The starting design was an 88-residue minibinder, rich in lysine at one end and in acidic residues farther along, and it had no reliably modelled position on its target, a bacterial YbhB/YbcL family Raf kinase inhibitor-like protein. None of these binders was made or tested; all structures and binding effects are predictions.

Target sequence: MHELQVTSSQFENEGWMPDSLAGYGEDRSPELFVDNIPEGTAALAIVMDDLDHPLEKGFNHWVAWNVTPSTRIPGSMPKGATLETPIHIEQGIGYGKHGYRGPKPPFNWNHRYRFTVYALDAKLDISTDSKKEQLMEAIENHVLASGMLTGKYQRRHA

Starting binder: QKKKKKKELMKELKKLMKKMKKFYKYFRKQNGGDPEAKKELIELFKEYFAEFLDPYNEENGDDGDDDDDVALAEARAMFKIFLSSFTQ

A model of the two together, with the target as the first chain:
């Protein structure tokens, strides 16, 4: 099984995400580094899920595709259905509409947030109104590799 | 077609309320009868409901269709009644 190495300059795997990435803070998407991208990769896809959401298993915060297959995905990506800068990215509908929406766990609860990056052998032709479900259907049979980065977040003054 | 959109909204709202009811039972078991914890949970449910409605508000934002506004008003009324079932 081919595995991408996904890291961030802003938190370690299973480490605490800073307030700059959280919905209670600045709500900026993290800078991501993607290593071990296979030859033949035409695009990346990104999914971010709250693993501990009280009402929905794997509550989706960010869904994106046709991302430029670069070893660096810049932080603070703007909202927008289709962006050409700083990289090409198409962003669908999750908790963040056409973009990232950061951790916002209730009370003083600690939630885990998993970023999954997929390396795809083709670009996708799906509407930017697509949600995680449509993305996951579209990438079936196109995934060359995947990798995960999980952070955790807790509101400091519950 | 309008009936289909309203039917889908109400179907999804009932799913949301069922999940909330299930979580409320768990929450009450874990927190006893603490009235402050209950108050905070009700506010959380209101926040989740507002987020549930966001896609439907944007879909209706520029078409001027009064039937969509009626469906949203009915959803809000149903949710208000639902929330009252958790108060004494």
């Amino acid at each position: 099984m081919h595995e991408l190495q996904v890291t961030s300059s802003q938190f370690e795997n299973e480490g605490w995400m800073p307030d700059s990435l959280a919905g209670y803070g600045e709500d900026r998407s993290p800078e991501l580094f993607v290593d071990n991208i296979p030859e033949g990769t035409a695009a990346l896809a990104i999914v971010m899920d709250d693993l501990d959401h009280p009402l929905e298993k794997g509550f989706n915060h960010w869904v994106a595709w046709n991302v430029t297959p670069s070893t660096r995905i810049p932080g603070s990506m703007p909202k927008g259905a289709t962006l050409e800068t700083p990289i090409h990215i198409e962003q669908g509908i999750g908790y963040g509409k056409h973009g990232y929406r950061g951790p916002k766990p209730p009370f003083n609860w600690n939630h885990r947030y998993r970023f999954t990056v997929y390396a795809l052998d083709a670009k996708l032709d799906i509407s930017t109104d697509s949600k995680k479900e449509q993305l996951m259907e579209a990438i079936e049979n196109h995934v060359l590799a995947s990798g995960m980065l999980t952070g955790k977040y807790q509101r400091r003054h519950a | 077609q309008k009936k289909k959109k309203k039917k889908e909204l109400m179907k999804e709202l009932k799913k949301l309320m069922k999940k909330m009811k299930k979580f409320y039972k768990y929450f009450r078991k874990q927190n006893g009868g603490d009235p402050e914890a209950k108050k905070e949970l009700i506010e959380l449910f209101k926040e989740y409901f507002a987020e549930f409605l966001d896609p439907y508000n944007e879909e209706n934002g520029d078409d001027g269709d009064d039937d969509d506004d009626v469906a949203l008003a009915e959803a809000r009324a149903m949710f208000k009644i639902f929330l009252s079932s958790f108060t004494q």

The first candidate carried Leu44Phe + Glu59Gln in the binder's second helix, where neither original residue had a defined partner. Predicted affinity rose sharply, and this became the parent sequence, the best design so far and the base for further substitutions. Phe44 lay against the target's His53, Pro54, Leu55 and Pro106, a plausible seat for an aromatic ring, while Gln59 made no lasting contact. This candidate alone could not divide the credit.

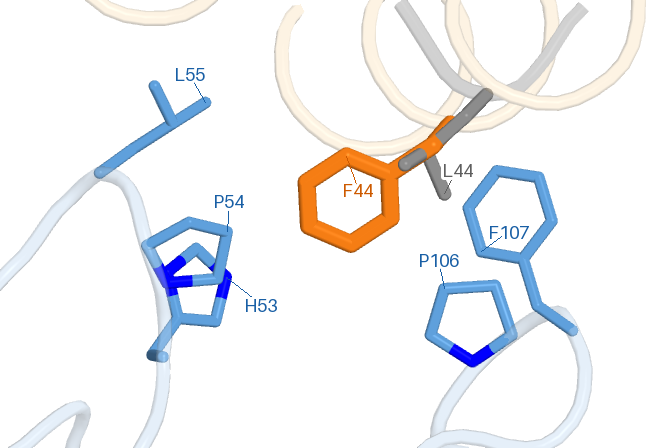
Leu44Phe beside the target's His53, Pro54, Leu55 and Pro106, with the old side chain gray, the new one orange and target residues blue. Each close-up shows one of several predicted models, with close polar atoms joined by dashes; the text counts only contacts that most of the models share.

Glu47Lys reversed the charge of a side chain that hydrogen-bonded to the target's Tyr95. The computed call was that binding fell steeply. The binder lost its settled position, perhaps because lysine cannot accept that bond and would face the target's positive Arg101 and Lys104.

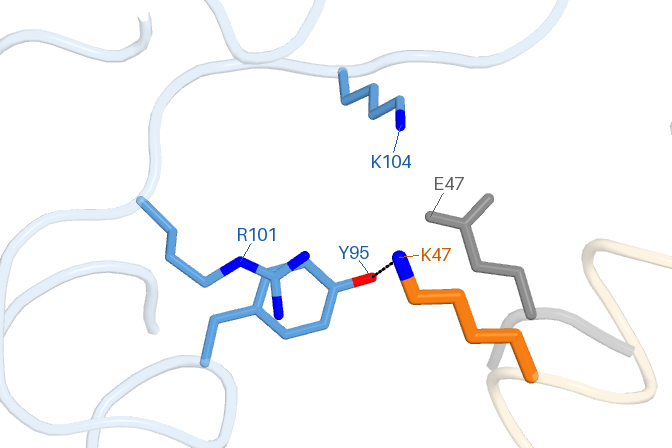
Glu47Lys with the target's Tyr95, Arg101 and Lys104.

Met20Gln, in the first helix, replaced a methionine resting on the target's Leu55. This binder was predicted to engage far less tightly than the parent sequence. It could not be placed reliably, and a polar amide probably makes a poor cover for leucine.

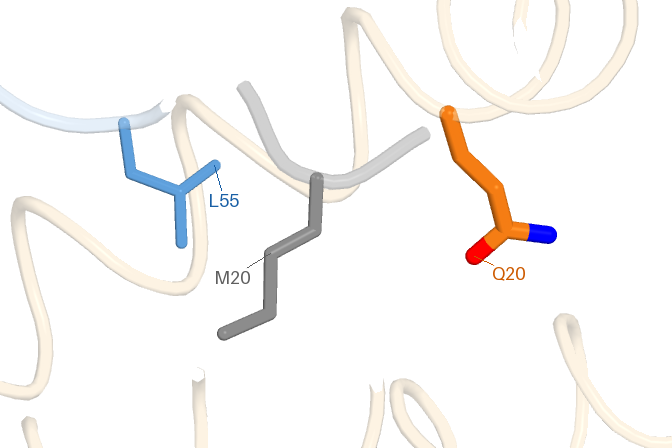
Met20Gln, overlaid on the parent's pose, beside the target's Leu55.

Asp54Gln removed a salt bridge to the target's Lys97. In predicted binding, the variant was impaired. Gln54 only grazed the target's Gly96, and the binder's Glu51 also lost its bridge to Lys97, so the likely cost was charge pairing given up with nothing in return.

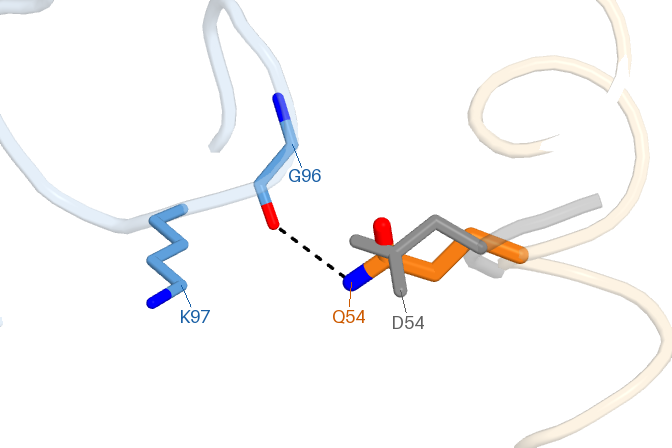
Asp54Gln with the target's Gly96 and Lys97.

Glu40Met + Tyr48Trp changed a glutamate lying against the target's Phe107 and a tyrosine that touched its His53, Leu55 and Phe59 and hydrogen-bonded to its Glu56. The predicted consequence was a large loss, with no dependable binding position. Tryptophan's bulk or the missing charge could have been responsible.

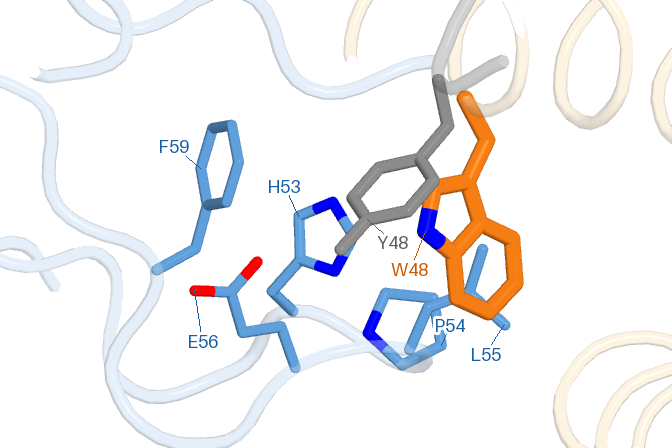
Tyr48Trp, overlaid on the parent's pose, among the target's His53, Leu55, Glu56 and Phe59.

Glu40Phe + Leu41Val + Phe44Tyr altered the residues on or near the target's Phe107, along with the ring seated by its Pro54 and Pro106. As a result, much of the predicted affinity was lost, and the pose became uncertain. Burying a hydroxyl at position 44 may have been costly, but no substitution could be blamed individually.

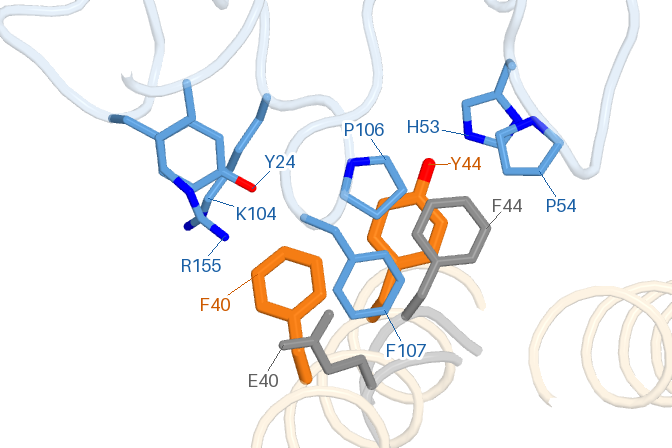
Phe44Tyr and Glu40Phe near the target's His53, Pro54, Pro106, Phe107 and Arg155.

Phe44Leu restored the original leucine against the target's His53, Pro54, Leu55 and Pro106, while keeping the binder's Gln59. Modelled binding went far down, and the binder again had no clear placement. The earlier gain therefore depended on Phe44, whose broad, flat ring probably covers the prolines better than leucine can.

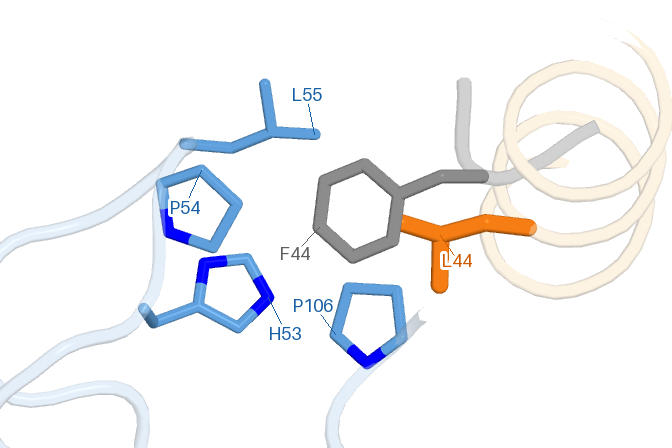
Phe44Leu with the target's His53, Pro54, Leu55 and Pro106.

Glu40Gln neutralized the side chain lying on the target's Phe107. The candidate was expected to bind less tightly than the parent sequence. Gln40 kept that contact, so packing did not explain the drop, though a weaker attraction to the target's nearby Arg155 might.

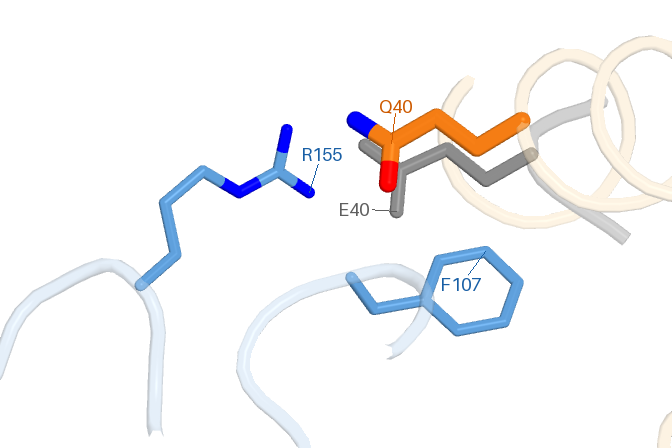
Glu40Gln with the target's Phe107 and Arg155.

Glu51Met replaced a residue that leaned on the target's Tyr95 and formed salt bridges with its Lys97 and Arg101. Predicted binding was impaired. Met51 touched the target's Phe59 and Tyr95, but a long nonpolar chain apparently did not repay the lost charge pairs.

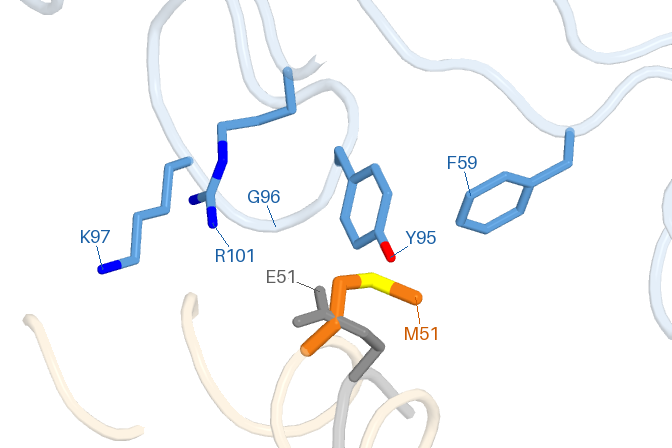
Glu51Met among the target's Phe59, Tyr95, Lys97 and Arg101.

Glu47Tyr put an aromatic ring in place of the hydrogen-bond partner of the target's Tyr95. The computed effect was a large loss, leaving no trustworthy pose. Together with the lysine result, this suggested that position 47 suits an acid, given the positive target residues nearby.

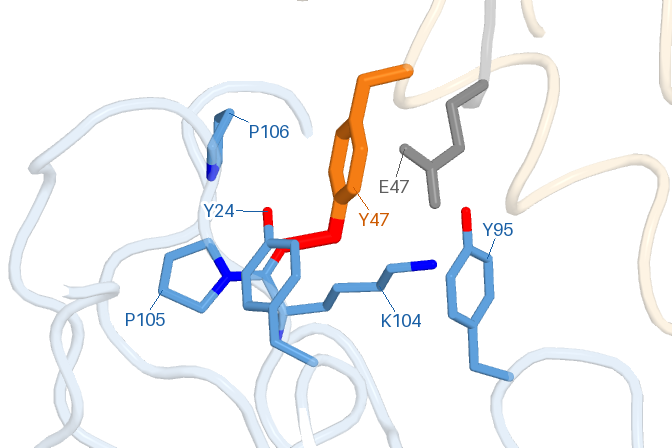
Glu47Tyr near the target's Tyr95, Lys104 and Pro106.

Glu51Ala cut back the glutamate that met the target's Tyr95, Lys97 and Arg101. Predicted affinity was gained, and this became the parent sequence. Ala51 touched the target's Phe59 and Tyr95, as methionine had. Elsewhere, the binder's Phe44 traded the target's Leu55 for Trp109, and the binder's Pro55 reached the target's Lys131. Since methionine had also removed the charge, small size was the likelier advantage, perhaps letting the helix settle differently.

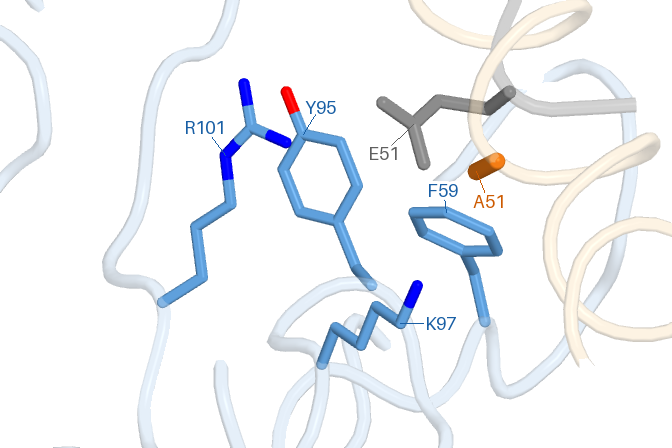
Glu51Ala with the target's Phe59, Tyr95, Lys97 and Arg101.

Phe44Arg replaced the ring now touching the target's His53, Pro54, Pro106 and Trp109. The prediction put binding far down, with no stable placement. A flexible, charged side chain was probably ill suited to this largely nonpolar patch.

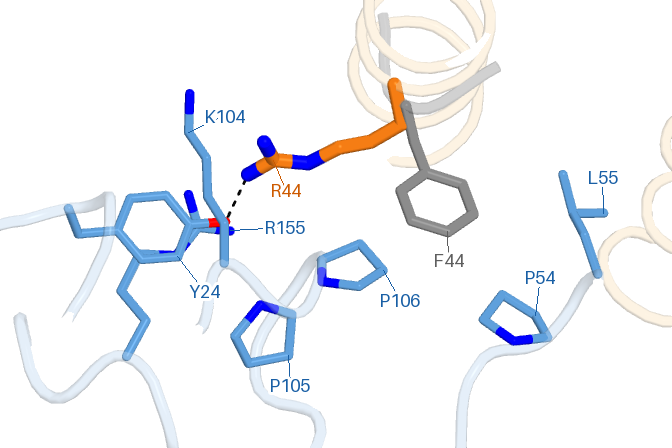
Phe44Arg near the target's Pro54, Lys104, Pro106 and Arg155.

Tyr48Ile removed a ring that contacted the target's His53, Leu55, Glu56 and Phe59, including the hydrogen bond to Glu56. This binder was predicted to engage more tightly and became the parent sequence. Ile48 rested only on the target's Leu55, while the binder's Lys19, Glu47 and Asp54 gained packing against the target's Leu55, Lys104 and Gly96, respectively. The binder's Phe44 left Trp109, its Phe45 eased off Leu55, and its Glu47 lost the bond to Tyr95. A compact hydrophobic residue may have allowed a better overall fit.

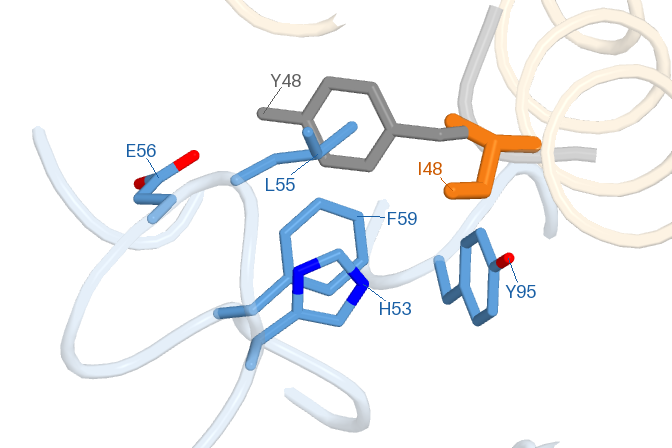
Tyr48Ile among the target's His53, Leu55, Glu56 and Phe59.

Leu41Met + Glu47Phe + Ala51Thr changed a leucine skimming the target's Phe107, a glutamate now salt-bridged to its Lys104, and the alanine on its Tyr95. Modelled binding was severely impaired, and the pose was unresolved. Losing the acid at 47 and enlarging 51 both fit earlier setbacks, though their effects could not be separated.

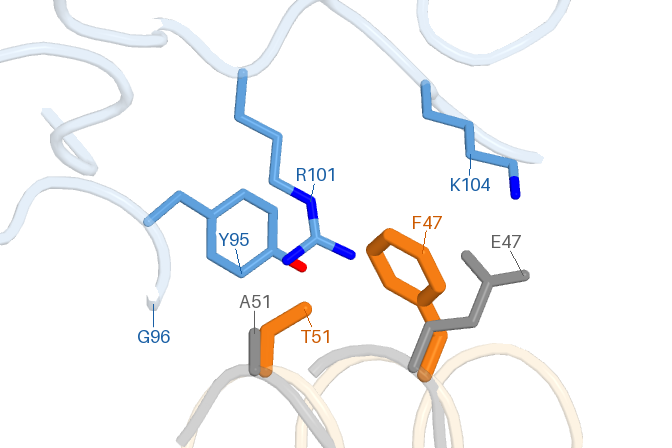
Glu47Phe and Ala51Thr, overlaid on the parent's pose, near the target's Tyr95, Arg101 and Lys104.

Phe27Leu + Glu58Gln altered a first-helix ring on the target's Phe107 and a salt bridge to its Lys97. The predicted consequence was a large loss. Leu27 touched the target's Trp109 instead, Gln58 found no steady partner, and the binder's Pro55 slipped off the target's Gly96. Losing either the aromatic contact or the unreplaced bridge could have mattered.

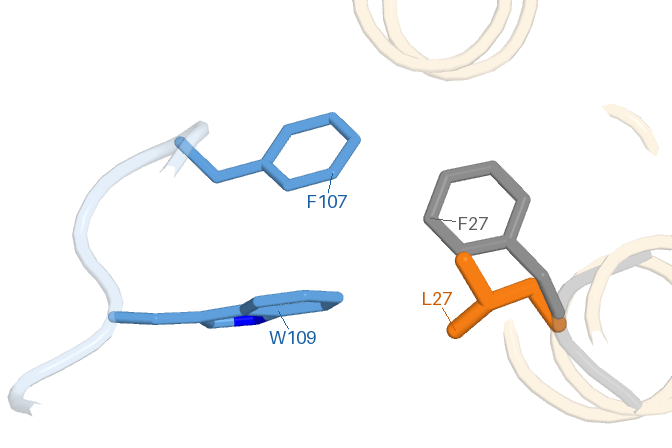
Phe27Leu with the target's Phe107 and Trp109.

Asp54Asn + Pro55Thr + Glu58Ile reworked a stretch of the second helix. Asp54 had touched the target's Gly96 and bridged to its Lys97 and Arg101, Pro55 had lain on its Ile93 and Gly96, and Glu58 had paired with its Lys97. Computed affinity increased, giving a new parent sequence. Asn54 just brushed Gly96, Thr55 kept Ile93, and Ile58 packed against the target's Ile93 and His98. The binder's Gln59 now reached Ile93 too, and hydrogen-bonded to the backbone of the target's Asp129. Unlike the earlier removals of these acids, this one brought new contacts that may have compensated, and replacing proline may have eased the helix. The credit belonged to the group.

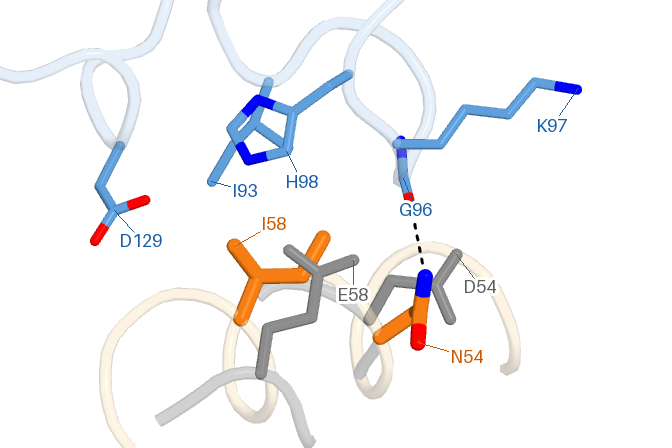
Glu58Ile and Asp54Asn, with the old binder overlaid on the new pose, near the target's Ile93, Gly96, Lys97, His98 and Asp129.

Met20Trp + Phe45Ile changed a residue resting on the target's Leu55 and another just grazing it. Predicted binding was down. Trp20 kept the contact, but Ile45 made no consistent one and the binder's Ile48 came away from Leu55, suggesting that the pair disturbed the packing around that leucine.

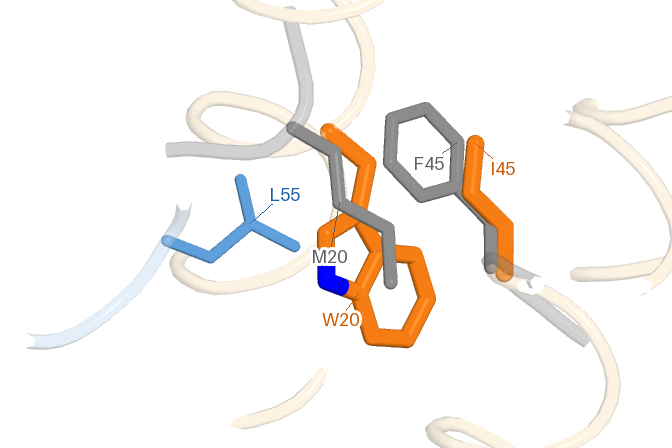
Met20Trp and Phe45Ile beside the target's Leu55.

The best design overall carried Leu44Phe + Tyr48Ile + Glu51Ala + Asp54Asn + Pro55Thr + Glu58Ile + Glu59Gln. It had a confidently modelled interface and far better predicted binding than the start.

Final binder: QKKKKKKELMKELKKLMKKMKKFYKYFRKQNGGDPEAKKELIEFFKEIFAAFLNTYNIQNGDDGDDDDDVALAEARAMFKIFLSSFTQ

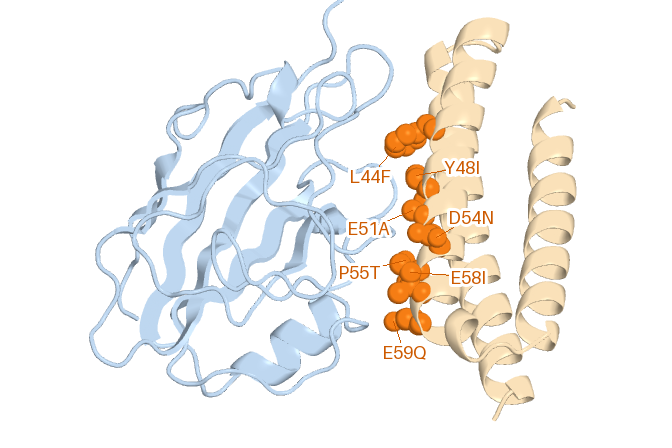
The final complex, with the target pale blue, the binder pale orange and side chains that differ from the start shown as orange spheres.

The predictions favor a binder that lays two helices across this target's loops, anchored by phenylalanine at position 44 against the target's His53, Pro54 and Pro106. Nonpolar Met20 and compact Ile48 cover the target's Leu55, helped by Lys19, while the binder's Phe23 meets the target's Pro54 and Trp109 and its Phe27 meets Phe107. Glutamate is preferred at 47, which pairs with the target's Lys104, and at 40, which finally bridged to the target's Arg155 and hydrogen-bonded to its Phe107 backbone. Position 51 does best with alanine against the target's Tyr95. Farther along, the binder's Thr55, Ile58 and Gln59 are favored as a set around the target's Ile93, His98 and Asp129.

The same predictions argue against leucine or arginine at 44, a polar amide at 20, losing the acid at 40 or 47, and a long nonpolar chain at 51. Salt bridges to the target's Lys97 appear expendable, but only when a better fit or new packing takes their place.